Q: The target is a CdiI immunity protein domain-containing protein from Geodermatophilaceae.

Target sequence: MALSLIAEVEALLYRHDPVGINFGDNPDEYRPEAESIVARLPRARSVDDVLALVHEEFVYWFDEDIAGPADRYEDIARDVWAAWLARPSSAS

Starting binder: MEEYVEKLKNTDNPKEVFAEIFRDAIREVKEKKGKDKEEAIEELIEYISILLDYYEENKNDPNAGIPELEKFLIFLISLLKSLKRQQ

Predicted structure:
């Protein structure tokens, strides 16, 4: 249902590699993070909401020490927000 | 945990230290996951953090055992996410 959006977020997380686990041969590494982020995107109302939810998901999966500070995720949040806004809509 | 950091700094055979850390992490998770899952997760994160720090500091050193370290990290991170998904 949202599989193409999940795949898109998965790929952008892999490109940005915020926790340093892109080893080149593991392109699905960020799939759980992508799934949980996409599940929360319908409630986001701004890129700032996306920044908060993305950072919260990384802290959930990795704890704060590995996930790092929220500002590490600013470029990710902008890319995720742009992907969300560009998504096909059943109401269009 | 400090002892693993010291071993990694001083070793001529990082692959053996990776294997030791991996075995200890797996044993810890097995011993605790049925009884104290949150503690198992916290300790697994600590093992992963030590290995990630080593990776970032040594990833361009051809003698640091990086391909083997990546395999251990992939497995441990998969295990971490599996434990978290049960929440």
């Amino acid at each position: 249902m949202a599989l193409s959006l999940i795949a898109e977020v998965e790929a952008l997380l892999y490109r940005h590699d915020p926790v340093g686990i892109n080893f080149g041969d593991n392109p699905d590494e960020y799939r759980p993070e992508a799934e949980s982020i996409v599940a929360r995107l319908p409630r986001a109302r701004s890129v700032d909401d996306v920044l908060a939810l993305v950072h919260e998901e990384f802290v959930y999966w990795f704890d704060e020490d590995i996930a790092g500070p929220a500002d590490r995720y600013e470029d990710i949040a902008r890319d995720v927000w742009a992907a969300w806004l560009a998504r096909p809509s059943s109401a269009s | 945990m400090e002892e693993y950091v010291e071993k990694l700094k001083n070793t001529d055979n990082p692959k053996e230290v990776f294997a030791e850390i991996f075995r200890d992490a797996i044993r810890e998770v097995k011993e605790k996951k049925g009884k104290d899952k949150e503690e198992a997760i916290e300790e697994l994160i600590e093992y992963i953090s030590i290995l990630l720090d080593y990776y970032e500091e040594n990833k361009n050193d051809p003698n640091a055992g990086i391909p083997e370290l990546e395999k251990f990290l992939i497995f441990l991170i998969s295990l971490l996410k599996s434990l978290k998904r049960q929440q």

A: All structures and outcomes here are model predictions, with no experimental test behind them.

Q: With the starting binder as the template, what does L52A do?

A: Predicted affinity is much lower. In helix 3 of the binder, L52 rests against the target's I21 and I66. Alanine keeps no steady contact, and the binder docks differently, which suggests that a methyl group is too short to reach this hydrophobic patch.

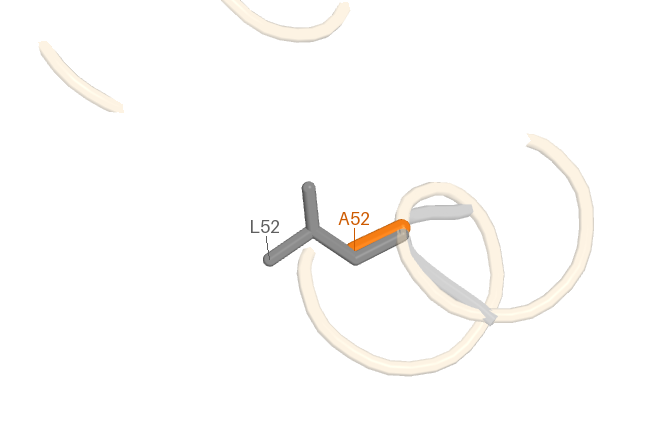
L52A with the old binder laid onto the new pose, in close-up colours of gray for the old side chain, orange for the new and blue for target residues, though none is near enough to draw here. Only one of the repeated predictions is pictured each time, with dashes for its possible hydrogen bonds; the text counts only contacts that most of the models share.

Q: What about F72Y, in helix 4?

A: It brings a large predicted loss. Neither ring makes steady contact with the target, so the contacts don't explain the result.

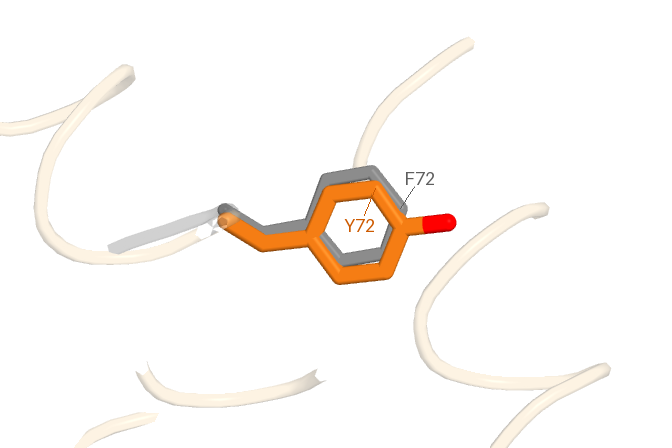
F72Y, with no target residue near enough to draw.

Q: How does S49K+E70V+K81R fare?

A: Predicted affinity decreases sharply. In the template, S49 touches the target's I66 and E70 its F23, while the binder's K81 forms salt bridges with the target's E29 and E33. The new design cannot be placed reliably on the target, and no single mutation can be blamed.

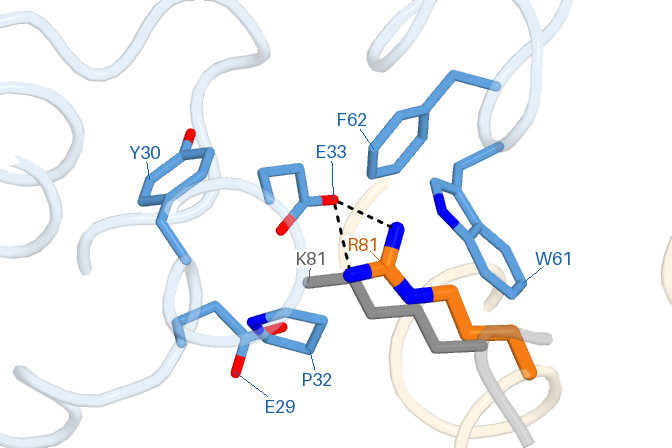
K81R with target residues E29, P32, E33, W61 and F62.

Q: And I45L+I74R+K81R?

A: Predicted affinity is higher, and this design becomes the template. In helix 3, L45 keeps the contact with the target's D63 and also reaches its F62. In helix 4, R74 still lies against the target's F23 and adds a salt bridge to its D25, while R81 retains lysine's salt bridges and its hydrogen bond to the backbone of the target's E29.

Other contacts shift: the target's F62 now meets the binder's L80 instead of position 81, and the binder's L52 and R85 lose the target's I66 and E35, respectively. The new packing and charge pairing plausibly outweigh those losses, but the credit belongs to the set.

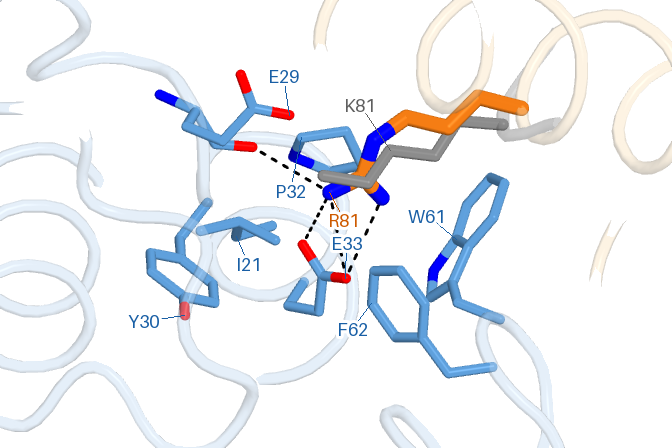
K81R among target residues I21, E29, P32, E33, W61 and F62.

Q: What happens with R74L?

A: It is predicted to destabilize the complex greatly, leaving no dependable docking arrangement. Arginine offers both a hydrocarbon stem for the target's F23 and a charged tip for its D25. Leucine can supply only hydrocarbon, so the missing salt bridge is a likely cause.

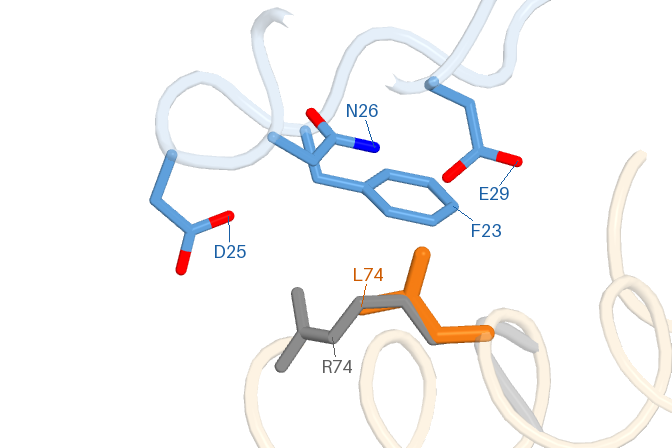
R74L laid onto the template's pose, with target residues F23, D25, N26 and E29.

Q: What does L45K+L52E+R81E give?

A: This is expected to be a far weaker binder. It sits differently, and none of the mutated residues holds a steady contact. Charges replace the leucines that met the target's F62 and I21, and an acid replaces the arginine paired with its acidic E29 and E33. Any of these mismatches could contribute.

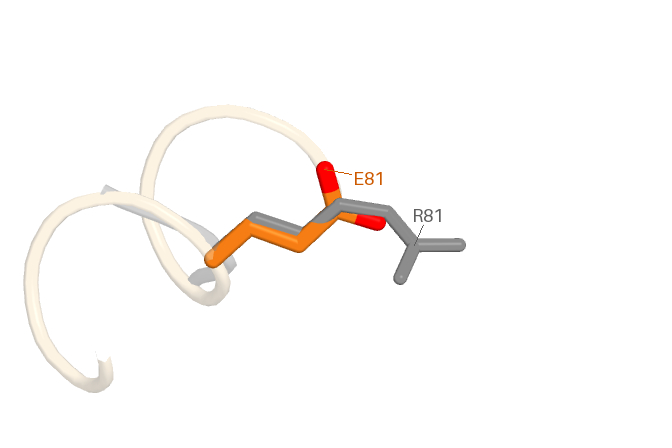
R81E with the old binder laid onto the new pose and no target residue in drawing range.

Q: How about S49K+E56Q+E70V?

A: Predicted affinity increases, and all three mutations join the template. The binder's K49 keeps serine's contact with the target's I66 and extends to its D65. Q56 hydrogen-bonds to the backbone of the target's G20, where glutamate had no steady partner. V70 stays against the target's F23, which the binder's I77 now touches too.

S49K and E70V were earlier part of a large predicted loss, so their effect may depend on their company, whether Q56 or the previously adopted L45 and R74.

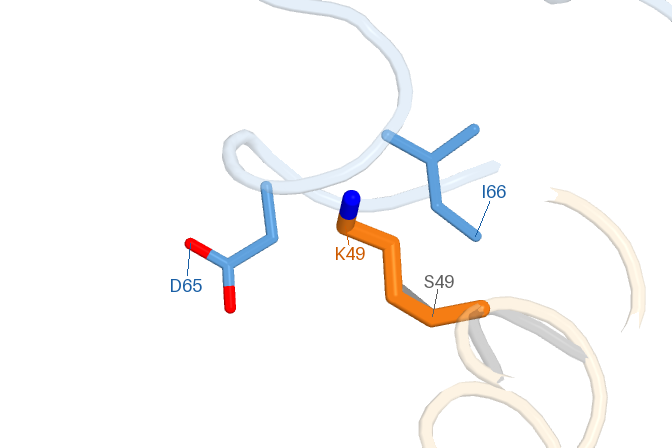
S49K beside target residues D65 and I66.

Q: What if position 45 reverts, with L45I?

A: The predicted loss is large. L45 lies against the target's F62 and D63, whereas with isoleucine the binder's placement becomes uncertain. Isoleucine branches closer to the backbone and met only the target's D63 in the starting design, so leucine's shape may be better for reaching the aromatic ring.

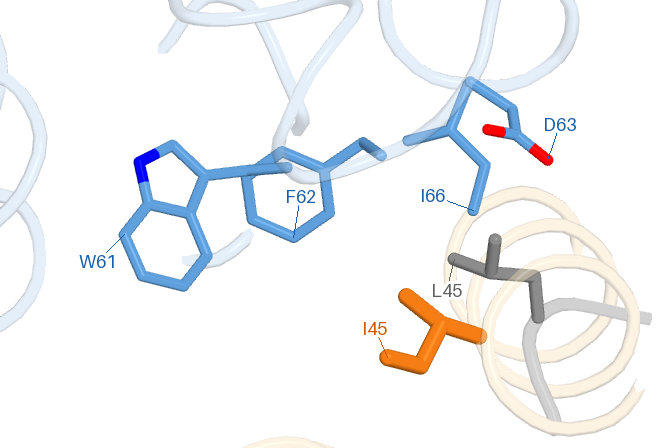
L45I laid onto the template's pose, with target residues W61, F62, D63 and I66.

Q: What is the effect of I77W?

A: Predicted affinity is far lower. From helix 4, I77 nestles against the target's I21 and F23, and the tryptophan design has no trustworthy pose. Both side chains are hydrophobic, so the likely trouble is the bulk of the indole ring.

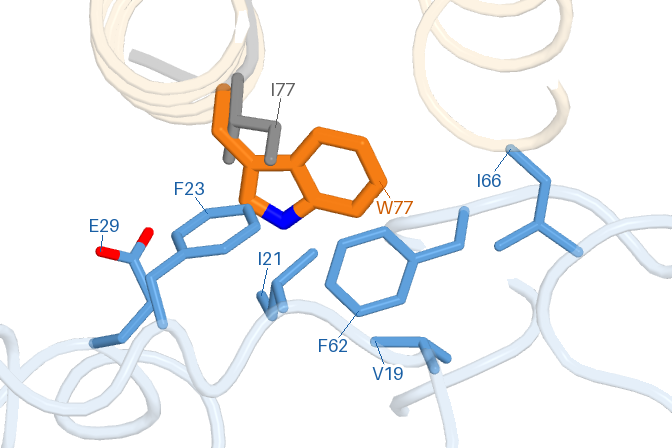
I77W with target residues V19, I21, F23, E29, F62 and I66.

Q: And I48W+R74Y+R81A?

A: This set is predicted to destabilize the complex severely, and how it would dock is unclear. It removes the arginines that pair with the target's D25, E29 and E33, and puts a large ring where I48 only grazed the target's I66. Lost charge pairing is a plausible cause, though crowding could add to it.

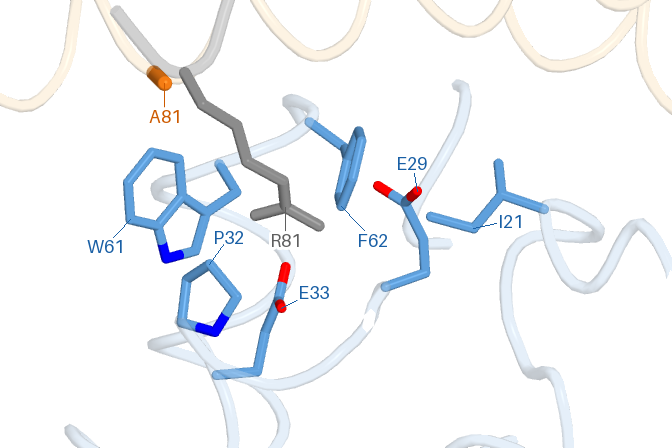
R81A laid onto the template's pose, with target residues E29, P32, E33 and W61.

Q: Where does L45M+L73Y+R81K land?

A: It is expected to be a much weaker binder, with no reliable pose to inspect. Methionine is more flexible than the leucine at the target's F62, tyrosine is larger and more polar than the leucine at its F23, and lysine keeps arginine's charge but not its broad tip. This design cannot separate those effects.

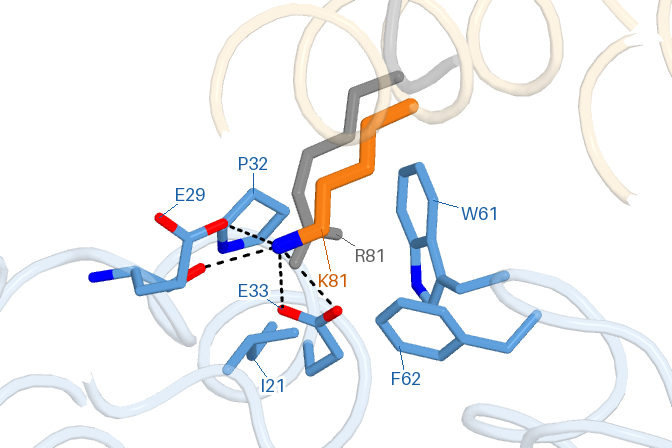
R81K with target residues I21, E29, P32, E33, W61 and F62.

Q: What comes of V70A+R81N+K84V?

A: Predicted affinity decreases steeply, and the binder finds no convincing placement. In the template, K84 hydrogen-bonds with the backbone of the target's Y60 and lies along its Y60 and W61, a reach valine probably lacks. Position 81 also loses its charge, and alanine offers less surface to the target's F23.

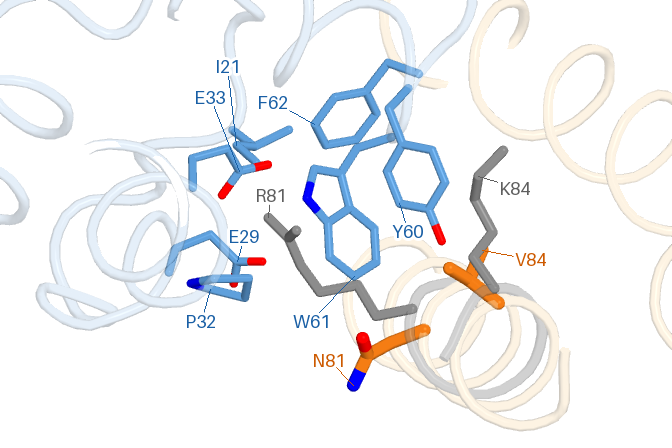
R81N+K84V laid onto the template's pose, with target residues E29, E33, Y60 and W61.

Q: How does L73V+L80F+R81E compare with the template?

A: It gives a large predicted loss, with the docking left unresolved. The leucine at the target's F23 shrinks, the one at its F62 grows, and position 81 turns negative. Repulsion from the target's E29 and E33 would fit both designs containing R81E, although neither isolates it.

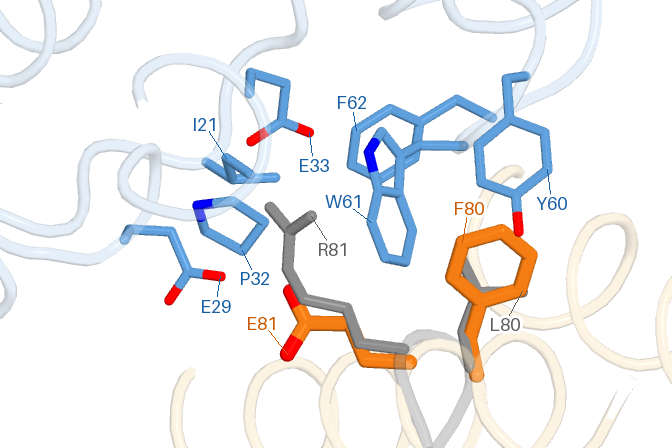
L80F+R81E laid onto the template's pose, with target residues E29, E33, W61 and F62.

Q: What does K37L do, in helix 3?

A: It is predicted to stabilize the complex and is carried into the template. Neither lysine nor leucine has a steady contact with the target here, so the contacts offer no explanation. An indirect effect on the binder's own fold is possible.

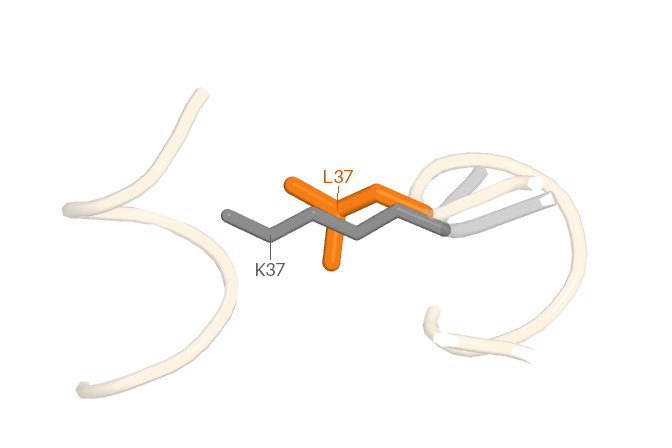
K37L, with no target residue close enough to show.

Q: What about K49Y+I77N+R81L?

A: Predicted affinity is much lower. The binder adopts another pose, in which position 49 has left the target's D65 and I66, position 77 has left its I21 and F23, and L81 merely brushes its D25. A polar residue at a hydrophobic site and a hydrophobic one at a charged site both seem poor matches.

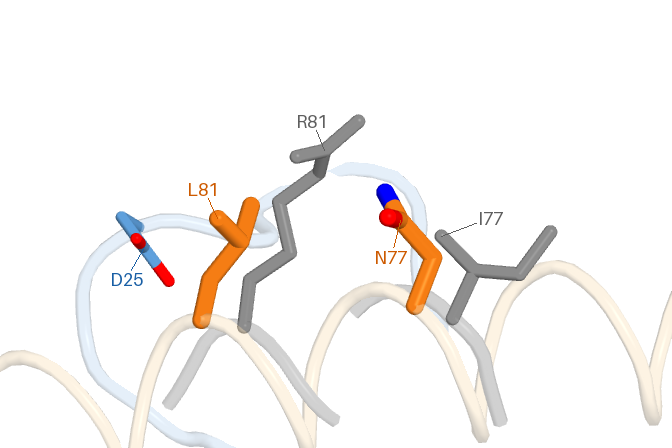
I77N+R81L with target residue D25, the old binder laid onto the new pose.

Q: And I48V+Y55K+R81A?

A: A far weaker binder is expected. The docking changes, with V48 losing isoleucine's light touch on the target's I66 and K55 losing tyrosine's contact with its F23. A81 cannot form salt bridges and only skims the target's D25. Losing aromatic packing and charge pairing together may be what displaces the binder.

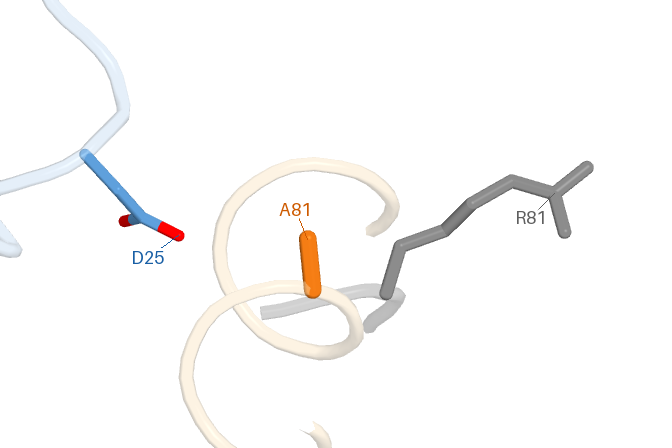
R81A with target residue D25, the old binder laid onto the new pose.

Q: What does R81K do by itself?

A: Predicted affinity decreases greatly. Yet lysine keeps the salt bridges to the target's E29 and E33, the backbone hydrogen bond and the contact with its W61, while trading its P32 for F62. So small a shift hardly explains the size of the loss. Arginine's flat guanidinium group may fit better between these acids and rings, as positive charge alone seems insufficient.

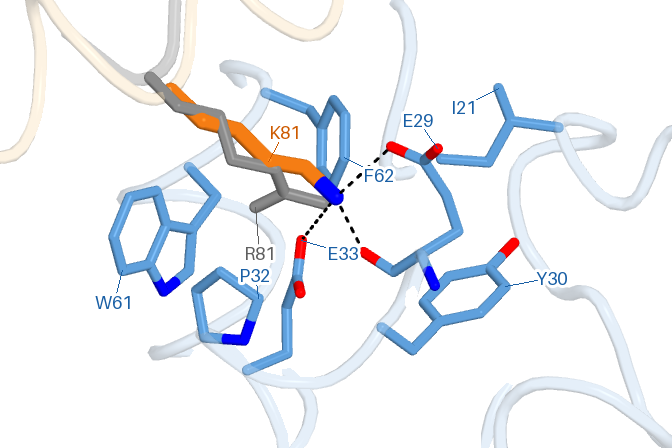
R81K among target residues E29, Y30, P32, E33, W61 and F62.

Q: How does L45M+L73E+R81K turn out?

A: The predicted loss is again large. M45 still meets the target's F62 and D63, E73 still touches its F23, and K81 keeps the salt bridges while swapping the target's P32 for F62. The binder's K49 loses the target's I66. A carboxylate against a hydrophobic ring is probably unfavorable, but R81K alone already gives a large loss, so the other mutations' shares are unknown.

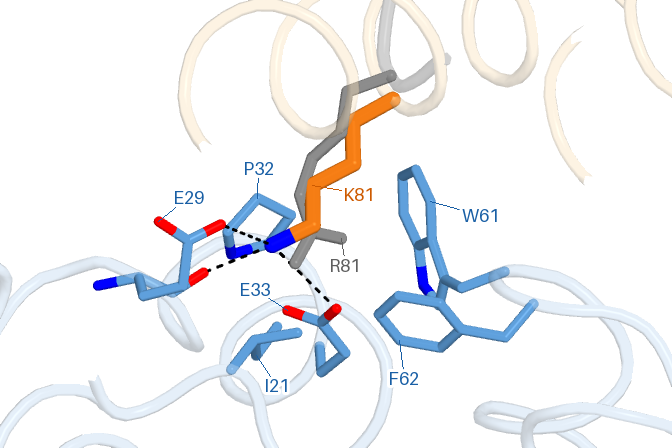
R81K beside target residues I21, E29, P32, E33, W61 and F62.

Q: Which design is best overall?

A: It is the template carrying K37L+I45L+S49K+E56Q+E70V+I74R+K81R. Its predicted affinity is far higher than the starting binder's, and its interface is modelled with confidence.

Final sequence: MEEYVEKLKNTDNPKEVFAEIFRDAIREVKEKKGKDLEEAIEELLEYIKILLDYYQENKNDPNAGIPELVKFLRFLISLLRSLKRQQ

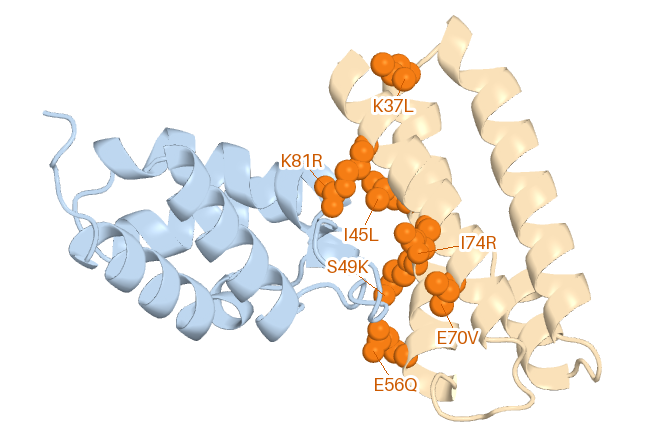
The whole final complex, with the target pale blue, the binder pale orange and the side chains that differ from the start as orange spheres.

Q: What does this target want from a binder?

A: The predictions favor a hydrophobic face on helices 3 and 4, with arginines meeting the target's acids. The binder's L52 and I77 cover the target's I21, while Y55, V70, L73 and I77 gather around its F23, and L45 and L80 meet its F62. The binder's R74 pairs with the target's D25, and R81 with its E29 and E33.

Single mutations give the clearest support for leucine at 45 and 52, isoleucine at 77 and arginine at 74 and 81. Evidence comes only from combined mutations for the long side chains of K49 and K84, along the target's D65 and I66 and its Y60 and W61, and for Q56 as a hydrogen-bond partner of its G20. Leucine at binder position 37 and phenylalanine at 72 are also favored, despite having no steady target contact.

The predictions argue against removing or reversing the arginines' charge, putting polar or charged residues in place of the core hydrophobic contacts, shrinking position 52 or enlarging position 77. Even conservative swaps such as L45I and R81K carry large predicted losses, so side-chain shape appears to matter alongside chemical class.